The target was Profilin-2 from flowering plants (Magnoliopsida).

Target sequence: MSWQSYVDDHLMCEVEGNHLTHAAIFGQDGSVWAQSSAFPQLKPAEIAGINKDFEEAGHLAPTGLFLGGEKYMVVQGEAGAVIRGKKGPGGVTIKKTTQALVFGIYDEPMTGGQCNLVVERLGDYLIESGL

Starting nanobody (VHH), numbered sequentially along the chain: QVQLVETGGGLVQPGGSLRLSCTASGFTVDDYIMNWVRQAPGKGLEWLSRIFPGPDFTKYADSVKGRFTISRDNAKNTLYLQMNSLQPDDTAVYFCARQTPFPGRRESYYDSWGQGTQVTVSS

Here is the predicted structure of the unmutated complex.
């Protein structure tokens, strides 16, 4: 699968000694371009909620962010660009590009800052390339 | 070792068509964003087209949109540029180029190039 090397080499890579637990690149229509082996199976409603929050900041805050049925508390993101969630010592960063959604899910010892770094730099690369 | 080899250039009359090929070795073309660029005599490099790993997203410079089509044959590890409605100002050396994949520190936008293939459009 063509995007698999981006997931494996540029999302699941080592960041300051740590790794994401799961990573994926999705089309905004919910199609999977590539994902790590145990990435949660996202439900259509979960993708729709994510897209709605990118259109209208704060949409997910009252109800939570759900990925494969797992609930994350929505924390400070960047309106229209980045959604961030927390679940215990772990969390998730979702970066929107022109055509895609880039996901990174982390647990300790990786930090939210390290997750943001690796997810957002790939997202920015895709945006710069016109994707 | 990464290598790109362009072929398919030649002399063609205005209005004609030509298909360029770029055969890669040392990497899989479907794993990278791949580009066609050209250099006309006495001019700088002009970006023409880009193809992404699947799904089949492509981008074109305005100067070639509607006339040129980028494509990829993953079984042959080969990139193509179909050029239609060629005009004399399309005369150039055409290169395929691999886009630098790491979204961090890089010295150039393209990390590998072929030797180029000459296209000459003339009556």
């Amino acid at each position: 699968m063509s995007w698999q090397s981006y997931v494996d080499d540029h999302l699941m890579c080592e960041v300051e000694g740590n790794h994401l637990t799961h990573a994926a690149i999705f089309g905004q229509d919910g199609s999977v371009w590539a994902q790590s082996s145990a990435f949660p199976q996202l439900k259509p409603a979960e993708i729709a909620g994510i897209n709605k929050d990118f259109e209208e900041a704060g949409h997910l805050a009252p109800t939570g962010l759900f990925l494969g049925g797992e609930k994350y508390m929505v924390v400070q993101g960047e309106a229209g660009a980045v959604i961030r969630g927390k679940k215990g010592p772990g969390g998730v960063t979702i970066k929107k590009t022109t055509q895609a959604l880039v996901f990174g899910i982390y647990d300790e010892p990786m930090t939210g800052g390290q997750c943001n770094l690796v997810v957002e730099r790939l997202g920015d690369y895709l945006i710069e390339s016109g994707l | 070792q990464v290598q790109l080899v362009e072929t398919g250039g030649g002399l063609v009359q205005p209005g004609g068509s030509l298909r360029l090929s770029c055969t890669a070795s040392g990497f899989t073309v479907d794993d990278y964003i791949m580009n066609w660029v050209r250099q006309a005599p006495g001019k700088g490099l002009e970006w023409l087209s880009r193809i992404f790993p699947g799904p089949d997203f492509t981008k074109y410079a305005d100067s070639v949109k509607g006339r040129f089509t980028i494509s990829r044959d993953n079984a042959k590890n080969t990139l193509y540029l179909q050029m239609n409605s060629l005009q004399p100002d399309d005369t150039a050396v055409y290169f395929c180029a691999r886009q630098t994949p790491f979204p961090g520190r890089r010295e150039s936008y393209y990390d590998s190039w072929g030797q180029g293939t000459q296209v000459t459009v003339s009556s």

All structures and binding outcomes described here were computed, not measured.

## Round 1: I33R

In the binder's CDR1 loop, I33 rested against Y125 on a target helix. Predicted affinity with I33R declined steeply from the incumbent, the best design so far, which here was the starting nanobody. No reliable bound arrangement emerged, probably because a long, charged arginine fitted poorly where a compact hydrocarbon had met the tyrosine.

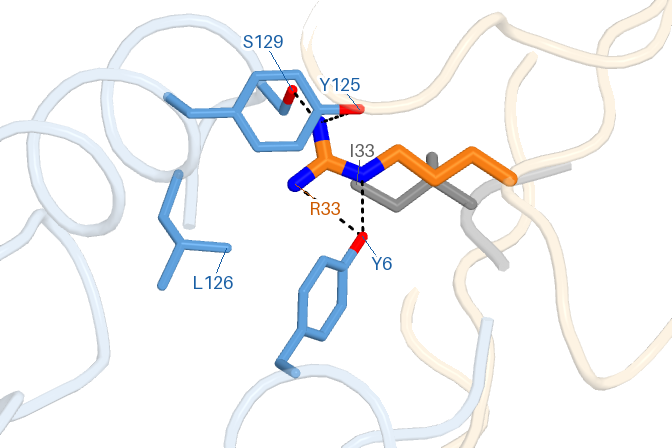
I33R, with the old side chain in gray, the new in orange, and target Y6, Y125, L126 and S129 in blue. In every panel, a dashed line is a polar contact in that particular model; the text goes by what most predictions agree on, which may be fewer bonds.

## Round 2: P53I

P53, in CDR2, lay against target S2 and W3, with a backbone hydrogen bond to W3. Carrying P53I, the binder was predicted to attach far less firmly. It could not be placed with confidence. Isoleucine is also nonpolar, so the likely loss was the proline ring's small size and its restraint on the backbone.

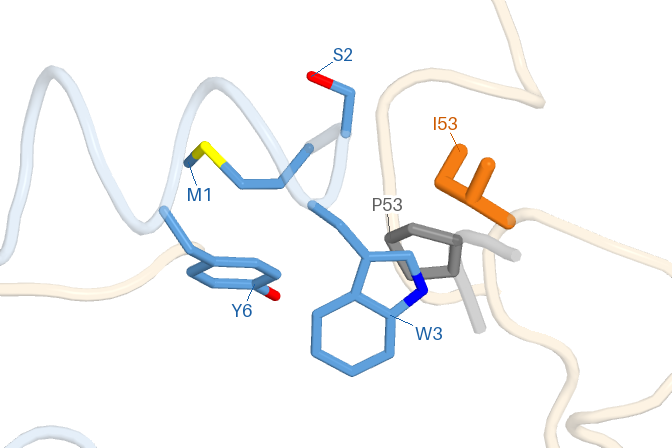
P53I beside target M1, S2, W3 and Y6.

## Round 3: P103V

P103, in CDR3, leaned on target Y125. With P103V in place, modelled binding stayed about the same, and the starting design remained the incumbent. Valine only grazed target H10, suggesting that the proline's contact with Y125 was dispensable in this background.

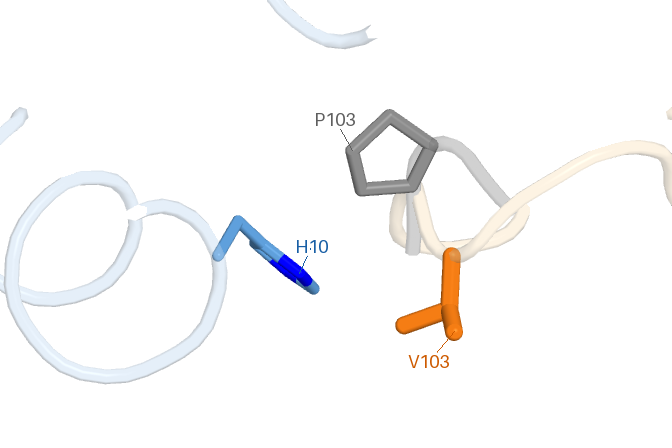
P103V near target H10, with the old binder superimposed on the new pose.

## Round 4: D31G

D31, in CDR1, made only glancing contact with target M1, S2, S5 and Y6. Predicted affinity with D31G improved on the incumbent, and the change was kept. Glycine brushed the same residues, so the contacts did not explain the gain. Removing a charge or freeing the backbone may have helped.

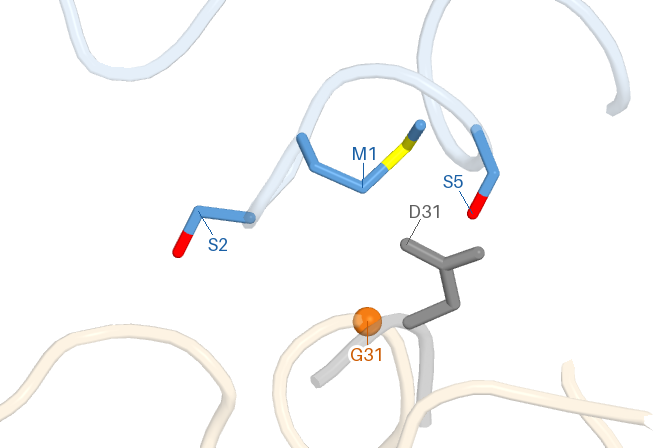
D31G alongside target M1, S2 and S5.

## Round 5: F57V

The ring of F57, in CDR2, lay against the target's W33, Q99 and L131. Carrying F57V, the binder was expected to attach less firmly than the D31G incumbent, so phenylalanine stayed. Valine retained only the L131 contact. Although still hydrophobic, it was apparently too short to span this patch of strand and loop.

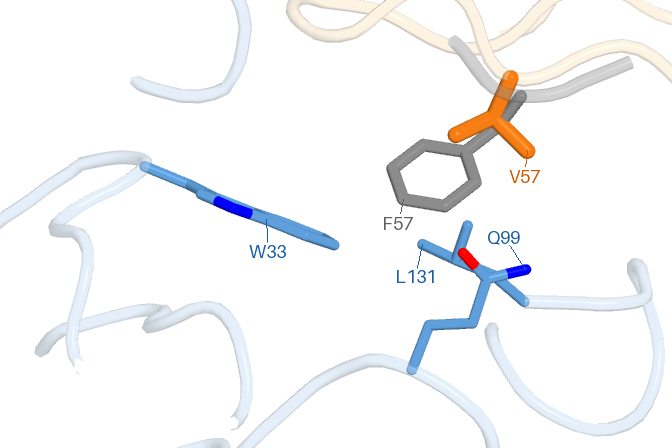
F57V with target W33, Q99 and L131.

## Round 6: T100N

T100, in CDR3, formed a backbone hydrogen bond to target Y125. With T100N in place, the binder was predicted to bind better, and this change joined D31G in the incumbent. Asparagine made the same bond, leaving no visible cause for the improvement. An effect on the loop's own shape was one possibility.

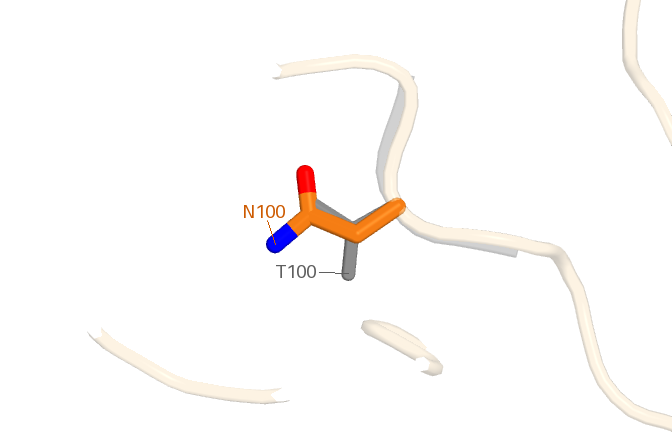
T100N, with no target residue near enough to be drawn.

## Round 7: P101G

The neighbouring binder residue, P101, sat against Y6 and H10 on a target helix. Computed affinity with P101G fell far below the incumbent's. Glycine merely skimmed target Y125. Elsewhere, binder I33 shifted its packing from Y125 to Y6, and binder Y109 came against Y125. Trading a rigid ring for the most flexible residue probably removed a contact surface and loosened CDR3.

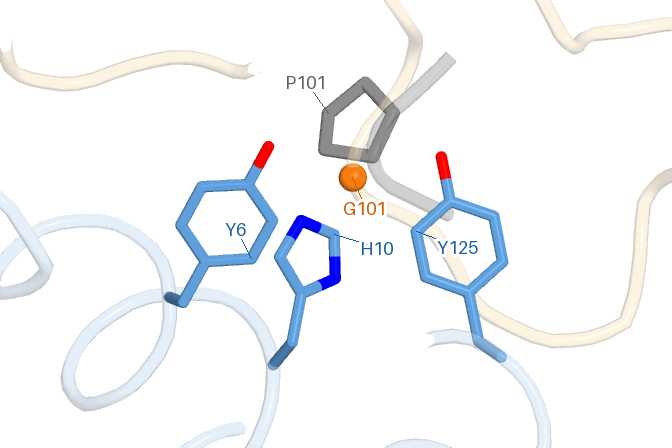
P101G among target Y6, H10 and Y125.

## Round 8: F102L

F102, also in CDR3, pressed on target H10. Carrying F102L, the binder was predicted to attach more firmly, and the incumbent now held D31G, T100N and F102L.

Leucine touched target H10 and Y125 only lightly. Binder R106 gained packing against Y125, while binder R50 and P101 lost theirs against target S129 and H10, respectively. The smaller side chain may have let the loop settle more favorably, even at the cost of some direct contact.

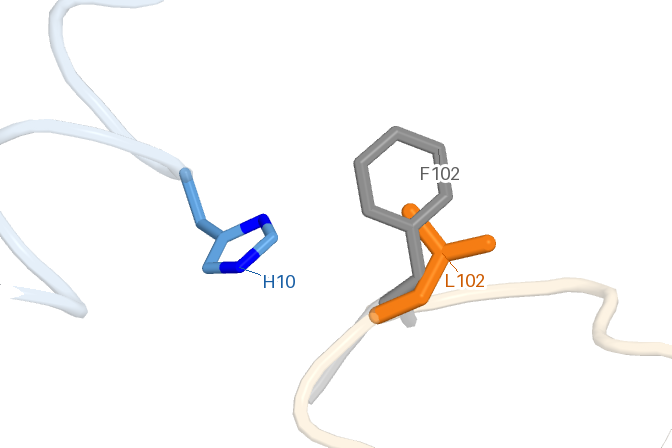
F102L next to target H10.

## Round 9: F52L

F52, in CDR2, bridged both ends of the target chain, touching W3, S129, G130 and L131. With F52L in place, predicted binding was far worse, and the incumbent stood. No trustworthy complex was obtained. The exchange that had helped at position 102 seemingly took away a broad, flat surface that this site needed.

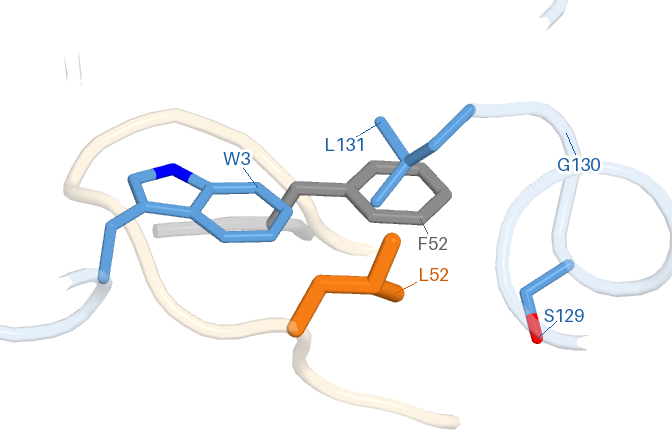
F52L amid target W3, S129, G130 and L131.

## Round 10: I33Y

In the incumbent, I33 rested on target Y125 and also had a backbone hydrogen bond to target Y6. Predicted affinity with I33Y dropped sharply. As with arginine, the binder's placement became uncertain. Tyrosine is uncharged, so the likelier shared problem was excess bulk, or a polar tip, in a space suited to isoleucine.

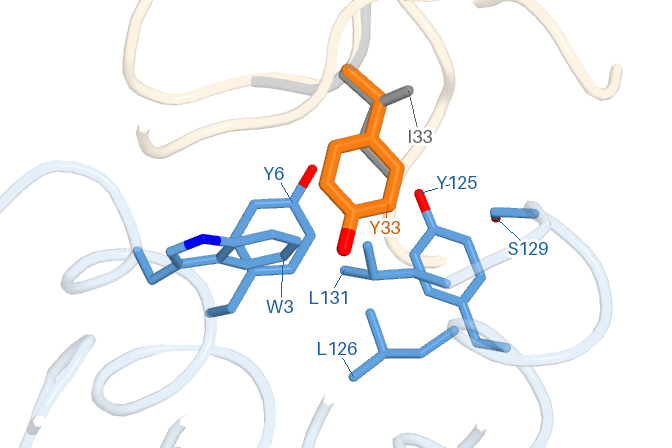
I33Y overlaid on the earlier design's pose, with target W3, Y6, Y125, L126, S129 and L131.

## Round 11: F52W

This round returned to binder F52 and its contacts with target W3, S129, G130 and L131. Carrying F52W, the binder was computed to attach less firmly, though the loss was milder than with leucine. Tryptophan kept those contacts and added a hydrogen bond to S129. However, binder Q99 lost its own bond to S129, and binder K59 its packing against G130. The larger ring probably served the patch but disturbed its neighbours.

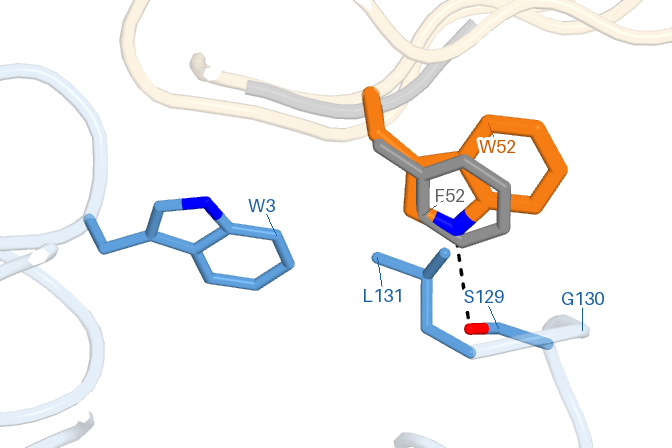
F52W against target W3, S129, G130 and L131.

## Round 12: P101L

Binder P101 now lay against target Y6 and had a backbone hydrogen bond to target H10. With P101L in place, the binder was expected to bind worse, and proline was retained.

Leucine packed against both Y6 and H10, but binder P103 lost its packing with target H10 and R121. Binder I33 moved from target Y125 to Y6, while binder R50 and Q99 gained packing with target S129 and Y125, respectively. Leucine cost less than glycine had, perhaps because it replaced proline's nonpolar surface, though not its rigidity.

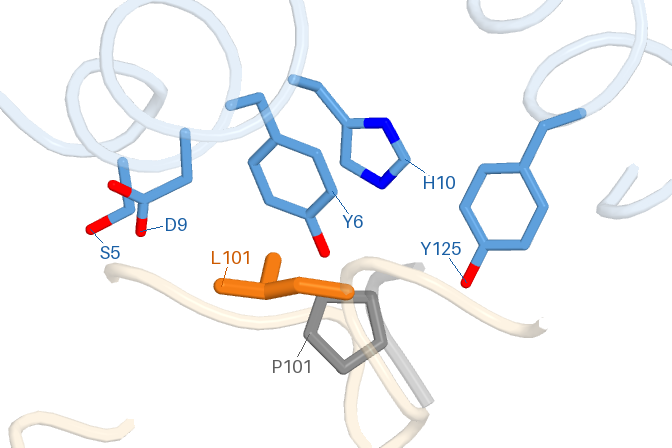
P101L with target S5, Y6, D9, H10 and Y125.

## Round 13: F52N

F52N put a small amide where the binder's phenyl ring had met target W3, S129, G130 and L131. Predicted affinity showed a large decline from the incumbent. There was no dependable arrangement from which to read contacts. Together with leucine and tryptophan, asparagine pointed to a need for an aromatic ring of about phenylalanine's size.

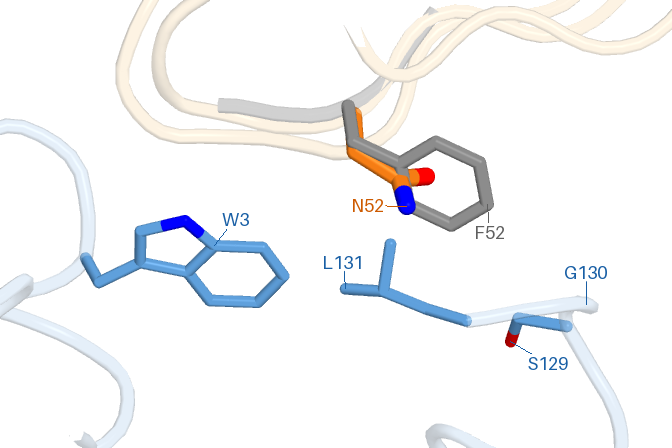
F52N overlaid on the earlier design's pose, with target W3, S129, G130 and L131.

## Round 14: G54M

G54, in CDR2, made backbone hydrogen bonds to target S2 and W3. Carrying G54M, the binder was predicted to attach about as firmly, and the change was not kept. Methionine preserved the W3 bond but traded the S2 bond for packing, while binder K59 gained a hydrogen bond to the backbone of target G130. Gains and losses may have cancelled.

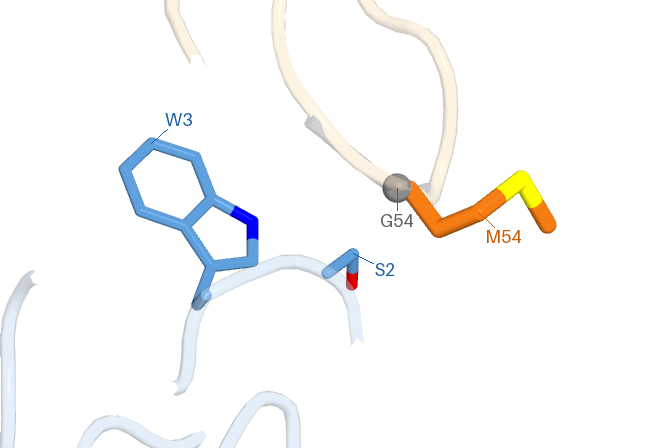
G54M beside target S2 and W3.

## Round 15: G104F

G104, in CDR3, scarcely reached target R121. With G104F in place, modelled binding was worse than the incumbent's. Phenylalanine lay against R121 and binder L102 gained packing with target H10, but binder R106 lost its packing against target Y125. That loss, or the loss of glycine's backbone freedom, may have outweighed the new contacts.

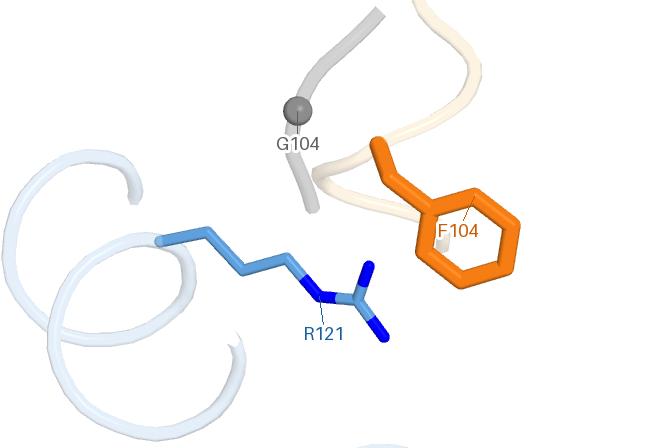
G104F next to target R121.

## The design and what the target favored

The best design overall carried D31G, T100N and F102L. It was predicted to bind far better than the start, with a confidently modelled interface.

Final sequence: QVQLVETGGGLVQPGGSLRLSCTASGFTVDGYIMNWVRQAPGKGLEWLSRIFPGPDFTKYADSVKGRFTISRDNAKNTLYLQMNSLQPDDTAVYFCARQNPLPGRRESYYDSWGQGTQVTVSS

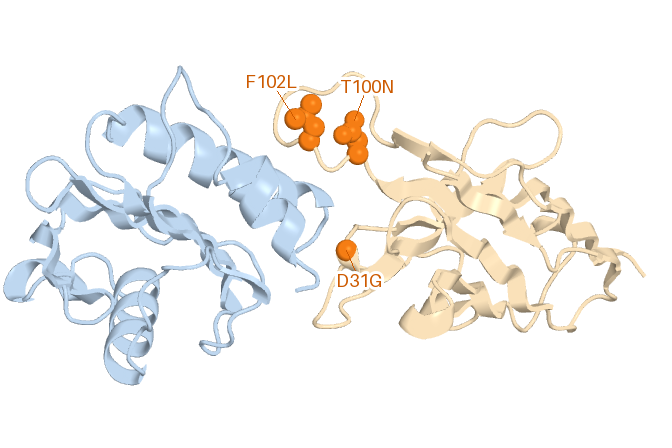
The whole final complex, with the target pale blue, the binder pale orange, and side chains that differ from the start as orange spheres.

In the binder's CDR2, the predictions favored phenylalanine at 52, between target W3 and the S129 to L131 tail, proline at 53 against target S2 and W3, and an aromatic ring at 57 reaching target W33. Against the target's helices, they favored a compact hydrophobic isoleucine at binder position 33, on Y125, and a rigid proline at 101, on Y6. Polar links accompanied this core: binder R50 and Q99 hydrogen-bonded to target S129, and binder R106 formed a salt bridge with target E128, though none was tested directly.

The predicted gains came from glycine at 31, asparagine at 100 and leucine at 102, none of which packed closely against the target. Binder positions 54 and 103 each tolerated the one replacement tried. Overall, the predictions favored preserving the core while adjusting its edges, and avoiding bulky or polar-tipped residues at 33, a smaller or larger side chain at 52, a short one at 57, a large ring at 104, and the loss of proline at 53 or 101.